# A minibinder at the cysteine loop of a heavy metal transport protein

A cysteine sits in a loop just ahead of a helix on the target, a heavy metal transport/detoxification protein from Alphaproteobacteria. Together with a neighboring aspartate-rich stretch, that loop and helix form the site for a 93-residue minibinder.

Target sequence: MTTQTYRVEGMTCDGCAKAVRRALGTRLPEAEIEIDRPAGLVTIAGAHDEAVVREAIDDAGYDFGGKAA

Starting binder: SYYVRRSVKKYIRVMHANAPGVVSDETARELLDELERAGDSEDALIRLVDRMFELLEKVQKDEEGIRFYEEMRPELERLRRDIIEYFRRKRNQ

Computed backbone of the complex, before any changes:
Amino acid sequence: MTTQTYRVEGMTCDGCAKAVRRALGTRLPEAEIEIDRPAGLVTIAGAHDEAVVREAIDDAGYDFGGKAA
Amino acid sequence: SYYVRRSVKKYIRVMHANAPGVVSDETARELLDELERAGDSEDALIRLVDRMFELLEKVQKDEEGIRFYEEMRPELERLRRDIIEYFRRKRNQ
């Protein structure tokens, strides 16, 4: 099963997590999304393309940092 | 101006996601359209941020809204200062 964590910078407030979840949910409606805002990590469970994640994050105004280890 | 405009868009979306009763789907669309029309106009960007402050004042209806207001107000204040400083530096070369 596909589960991938990505680095996302710019989530400077607690409300940012909800905004990121909404942006990703619009593009990836079948995926489960978990956000660790203090760590700057977004974990996506479900099939997806990294490019779609990057586009959603960039369009929402945050910095996409690629796959986390 | 890319970074200041990007920050304005970010906070429109944060307010929409966290306060949909104040920033509805329609209001968010109107704010994003205004951002596009504002371009690189300092005056237009400041007016847009000031409108966002007015909307933010309306979220303080319960404990959750008050907490969001207290979190978001310093972010909008910083954004407003960043816009002013960006255009001041641009005028000074």

Binder helix 1 lies across the site, while helix 4 reaches the loop cysteine, target C13. Every structure here is modeled, and every binding outcome is a prediction drawn from those models, not a measurement. Each step changes the baseline, the best binder so far.

## The cysteine loop and the acidic patch

Problem 1. Is predicted binding impaired by E71H?

Solution. Yes, it is impaired. On helix 4, E71 rests against target C13 and D14 and hydrogen-bonds to the backbone of D14 and G15. Histidine loses the G15 bond, which may outweigh a new contact between binder V14 and target C13.

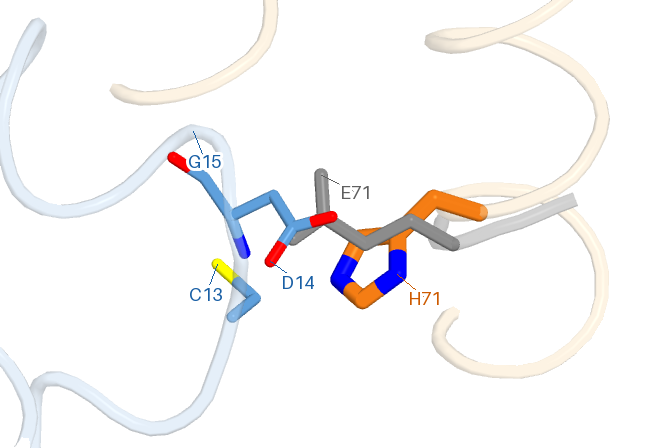
E71H beside target C13, D14 and G15, with the old side chain gray, the new one orange and target residues blue. Dashes in these pictures mark polar contacts in a single prediction; the text counts only contacts that most of the models share.

Problem 2. Are Y3R and R6K together predicted to strengthen or weaken binding?

Solution. They are predicted to strengthen it, and both enter the baseline. On helix 1, Y3 has no lasting target contact, whereas R3 forms a salt bridge with target D63. K6 keeps the arginine's contacts with target G61, Y62 and D63 and adds a bridge to D58. Better charge pairing is the likely reason, though neither change is tested alone.

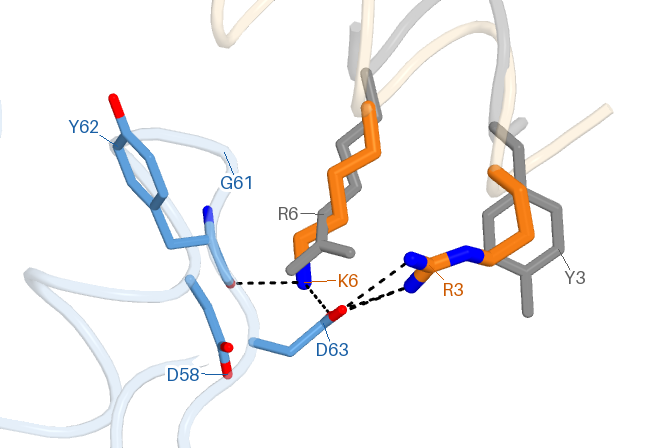
Y3R and R6K with target D58, G61, Y62 and D63.

## The scaffold and the target helix

Problem 3. Is K58L harmful or helpful?

Solution. Neither, according to the prediction, so K58 stays. This helix 3 position makes no sustained target contact with either side chain.

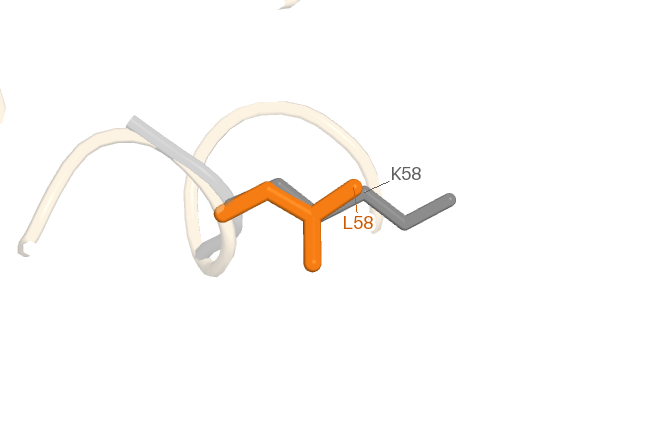
K58L, with no target residue near enough to draw.

Problem 4. Is A17L predicted to raise affinity?

Solution. No, predicted affinity falls. Binder A17, on helix 1, sits against target K18 and A19, and leucine also reaches R22. However, binder H16 loses its hydrogen bond to target R22, and binder K6 and N18 lose packing against target Y62 and G15, respectively. Leucine may nudge the helix out of position.

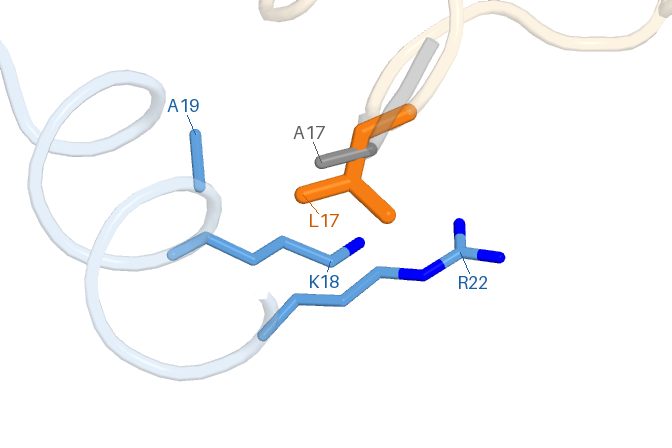
A17L facing target K18, A19 and R22.

Problem 5. Is binding lost with A17R and E75D?

Solution. Yes, predicted binding declines sharply. In the baseline, binder A17 meets target K18 and A19, while E75 on helix 4 grazes target T12. The variant cannot be placed reliably. Repulsion between arginine and target K18 and R22 is plausible, but the changes are not separated.

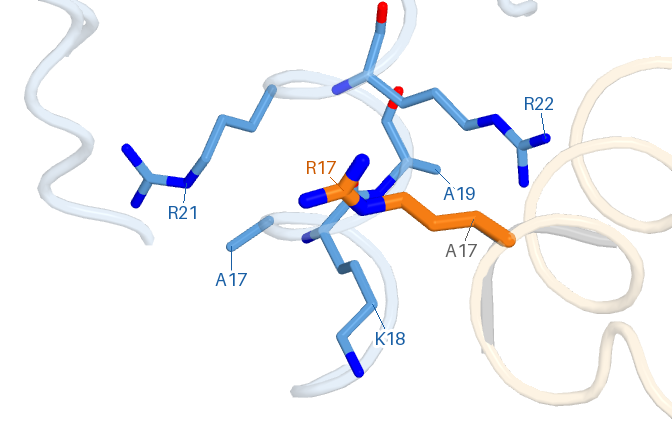
A17R laid onto the earlier pose, near target A17, K18, A19, R21 and R22.

## The backbone at the loop and strand

Problem 6. Does E71Y impair modeled binding?

Solution. Yes, it does. Tyrosine still touches target C13, but hydrogen-bonds to the backbone of T12 and C13 instead of D14 and G15. That seems a poor trade on this baseline, even though binder V14 gains contact with target C13.

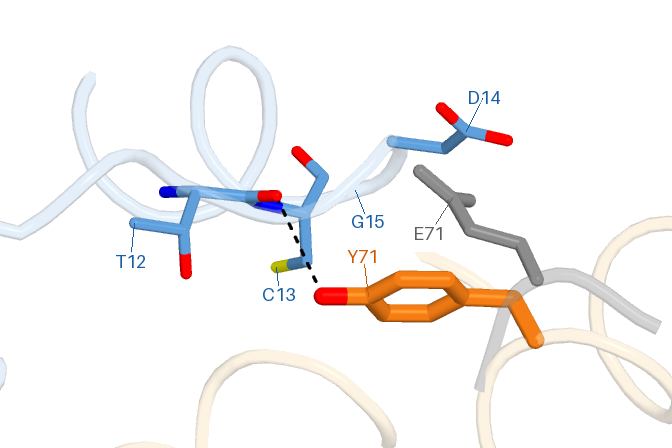
E71Y with target T12, C13, D14 and G15.

Problem 7. Is K6H expected to strengthen or weaken binding?

Solution. It is expected to weaken it. Histidine hydrogen-bonds to the backbone of target G61 and Y62, but lacks lysine's salt bridges to D58 and D63. A mostly neutral ring probably suits these acids less well.

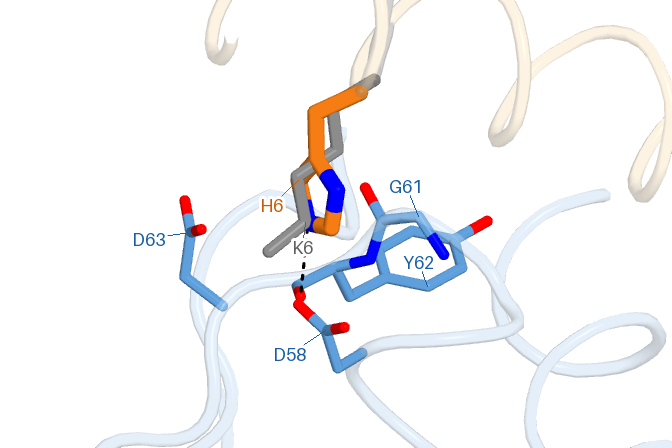
K6H with target D58, G61, Y62 and D63.

Problem 8. Is combining K6R with E71Y harmful or helpful?

Solution. Very harmful, by prediction. No trustworthy pose shows what becomes of the K6 salt bridges or the E71 backbone bonds. E71Y alone costs less on this baseline, which suggests that arginine adds to the damage despite keeping the charge.

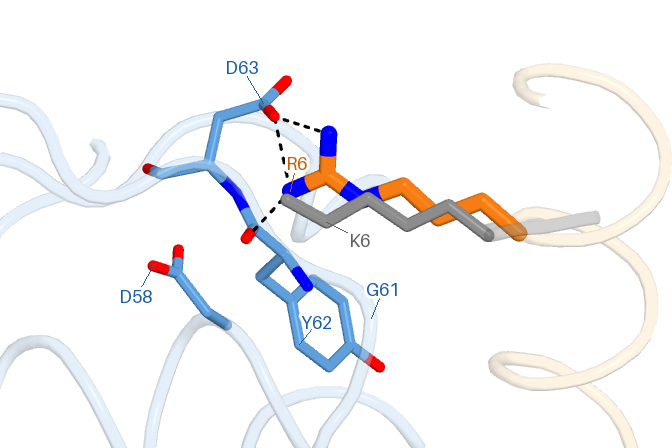
K6R near target D58, G61, Y62 and D63.

Problem 9. Do K6Y and N18R bring a gain in affinity?

Solution. No, computed affinity drops greatly, and the binder's placement is uncertain. Tyrosine removes the charge that pairs with target D58 and D63. On helix 1, N18 bonds to the backbone of target G15 and touches K18, which could repel an arginine. Either change may be responsible.

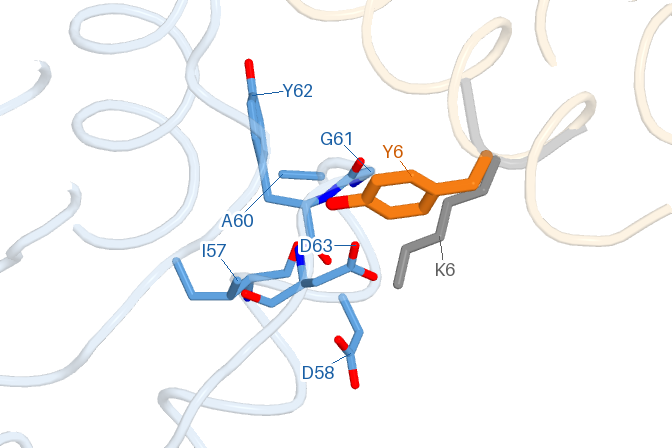
K6Y laid onto the earlier pose, near target I57, D58, A60, G61, Y62 and D63.

## The central face of helix 1

Problem 10. Is binding lost with A17V?

Solution. No, predicted binding improves, and V17 joins the baseline. Valine keeps alanine's contacts with target K18 and A19 and extends to R22. Binder K9 gains a hydrogen bond to the backbone of target D59, although binder H16 loses its bond to target R22 and binder N18 its packing against target K18. Compact valine seems to fit where the longer leucine does not.

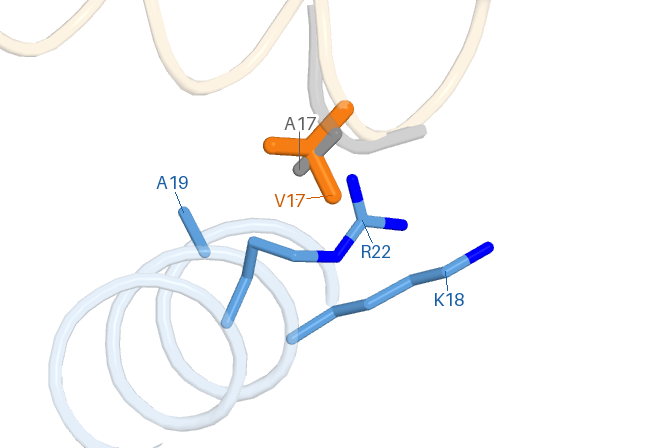
A17V facing target K18, A19 and R22.

Problem 11. Is predicted binding impaired by R13L?

Solution. Not at all; it is enhanced, and L13 is carried forward. In the baseline, R13 touches target A60 and makes a salt bridge and a backbone hydrogen bond with D59. Leucine keeps only the A60 contact, and binder K6 loses packing against target Y62. These losses do not explain the gain, though a nonpolar partner may suit that alanine better.

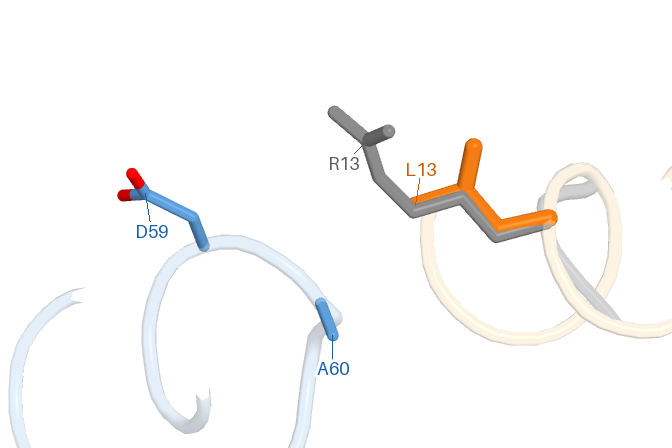
R13L beside target D59 and A60.

Problem 12. Are K6Q and N18W predicted to strengthen or weaken binding?

Solution. They are predicted to weaken it greatly. Glutamine gives up lysine's salt bridges and other contacts for a hydrogen bond to the backbone of target D58. Tryptophan spreads over target D14, G15 and K18 but loses asparagine's bond to the G15 backbone. Both losses may matter.

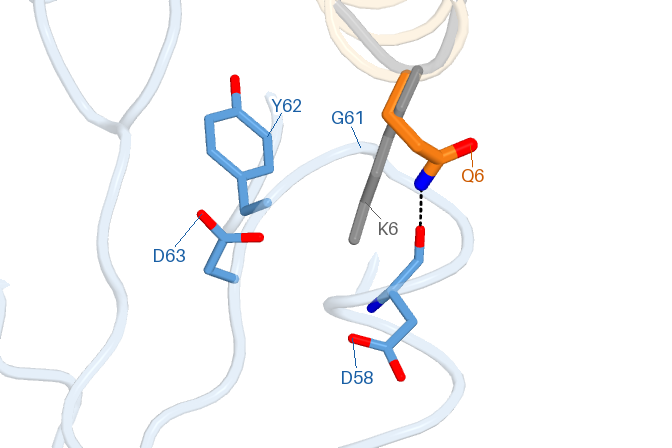
K6Q with target D58, G61, Y62 and D63.

Problem 13. Is V17E with E71I harmful or helpful?

Solution. Harmful, the prediction suggests. E17 retains valine's contacts and adds a salt bridge to target R22. I71 still lies against target C13 and D14, but its side chain cannot hydrogen-bond to the backbone. Whichever change carries the cost, the new bridge does not appear to cover it.

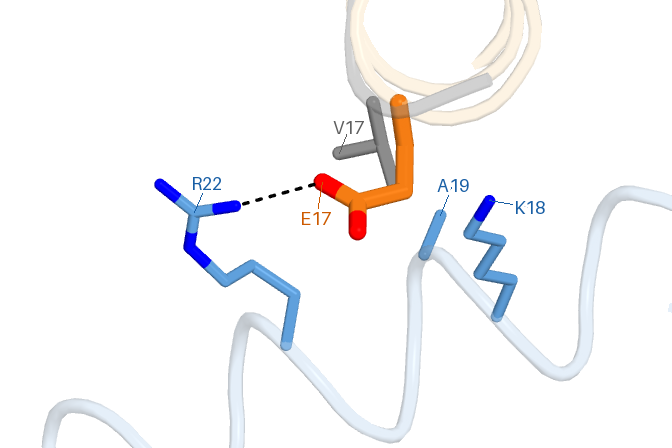
V17E facing target K18, A19 and R22.

Problem 14. Does V17E with M72S increase affinity?

Solution. No, predicted affinity falls steeply. E17 again bridges to target R22, while serine loses the methionine's faint contact with target C13. Binder Y11 trades its hydrogen bond to target T12 for packing against C13, and binder K6 regains packing against target Y62. M72 may support the binder near the loop, but its effect is not isolated.

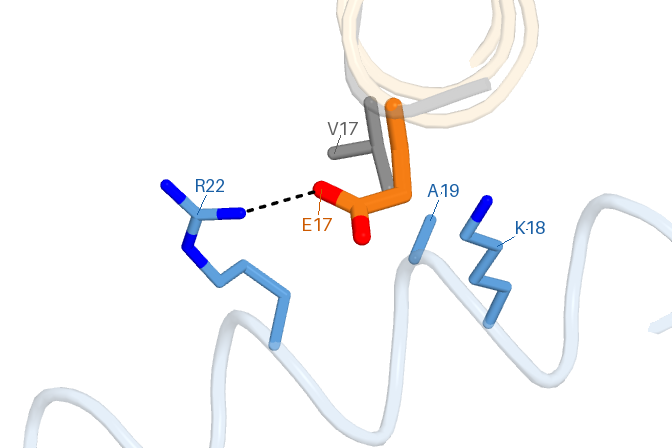
V17E in this variant, with target K18, A19 and R22.

Problem 15. Is binding lost with V14S?

Solution. Yes, modeled binding declines greatly. Valine nestles against target G15 and C16, whereas serine only brushes them and A19. Glycine leaves room for a partner's side chain, and small, polar serine probably fills that space poorly.

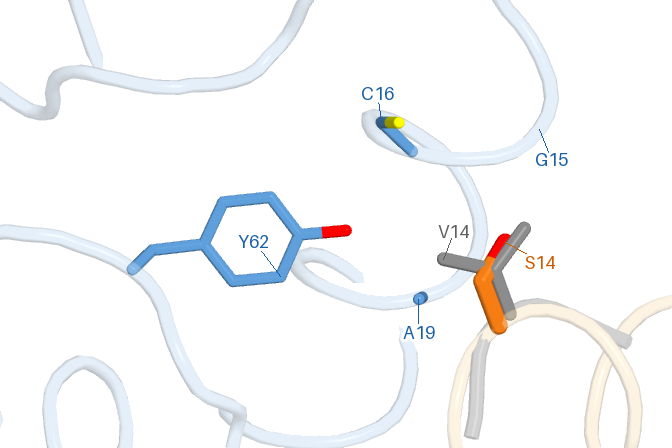
V14S with target G15, C16, A19 and Y62.

Problem 16. Does K10L impair predicted binding?

Solution. Yes, severely. Lysine lies along target G61 and Y62 and hydrogen-bonds to the backbone of G10. The variant has no dependable pose, but leucine lacks both the reach and the amino group for that bond, a likely cause.

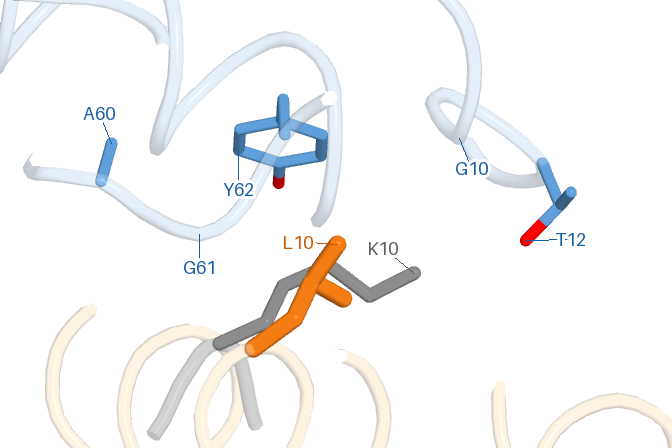
K10L near target G10, T12, A60, G61 and Y62.

## Helix 4 and the interface rim

Problem 17. On the current baseline, is E71Y predicted to strengthen or weaken binding?

Solution. Neither; predicted binding stays about the same, and E71 remains. Tyrosine loses glutamate's backbone bonds but lies against target C13, D14 and now G15. That packing may compensate. The contrast with step 6 suggests that this change's effect depends on the rest of the binder.

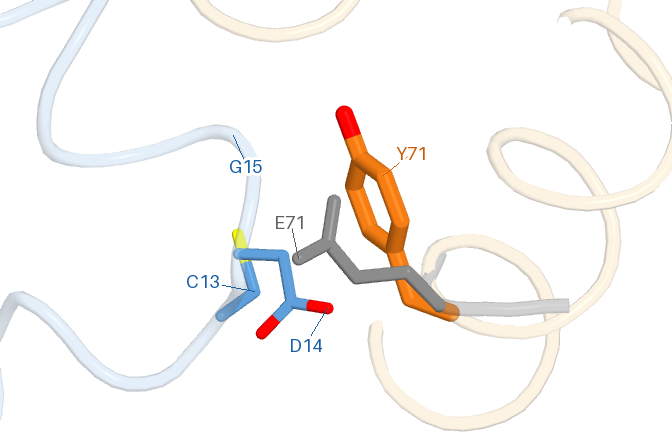
E71Y beside target C13, D14 and G15.

Problem 18. Is E64L harmful or helpful?

Solution. Apparently neither in the model, so the baseline stands. Neither glutamate nor leucine steadily engages the target from this helix 4 position.

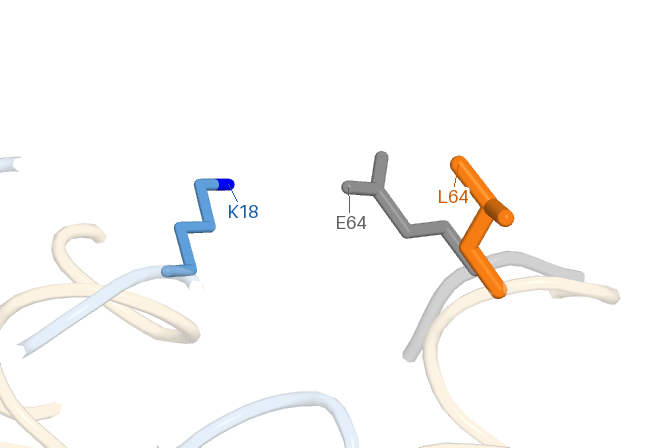
E64L with target K18.

Problem 19. Is S7N a gain-of-affinity change?

Solution. No, predicted affinity is essentially unchanged, and S7 stays. This helix 1 serine has no persistent target contact, and asparagine only skims target G61, probably too lightly to matter.

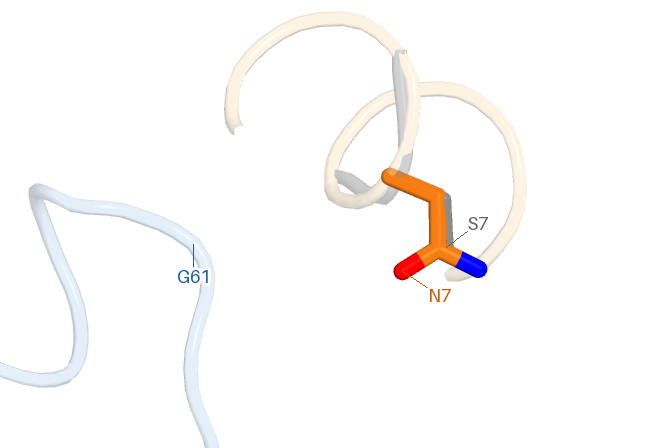
S7N near target G61.

## The whole interface

The best design comes from step 11 and carries Y3R, R6K, R13L and A17V. It is predicted to bind far better than the start, with a confidently modeled interface.

Final binder: SYRVRKSVKKYILVMHVNAPGVVSDETARELLDELERAGDSEDALIRLVDRMFELLEKVQKDEEGIRFYEEMRPELERLRRDIIEYFRRKRNQ

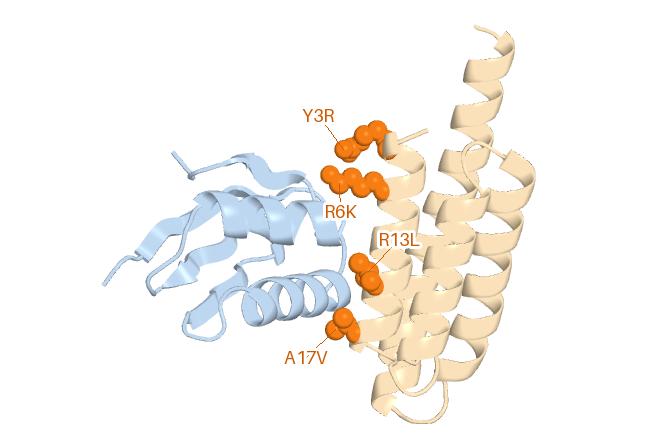
The final complex, with the target pale blue, the binder pale orange and side chains that differ from the start as orange spheres.

The predictions favor a binder helix 1 that is positive at one end and nonpolar further along. R3 and K6 meet the acidic patch of target D58 and D63, while binder K9 and K10 bond to the backbone of target D59 and G10. Binder L13 covers target A60, binder V14 covers target G15 and C16, and binder V17 fits against target K18, A19 and R22.

Around the cysteine loop, they favor hydrogen-bonding side chains: binder N18 and E71 for the backbone at the start of the target helix, with binder Y11 and E75 reaching target T12. Tyrosine at binder position 71 is tolerated only on the final baseline.

The predictions argue against removing the binder's charge at position 6, or placing leucine at 10 or 17 or serine at 14. Charged residues at 17 and large ones at 18 also fare poorly, though they are tested only alongside other changes.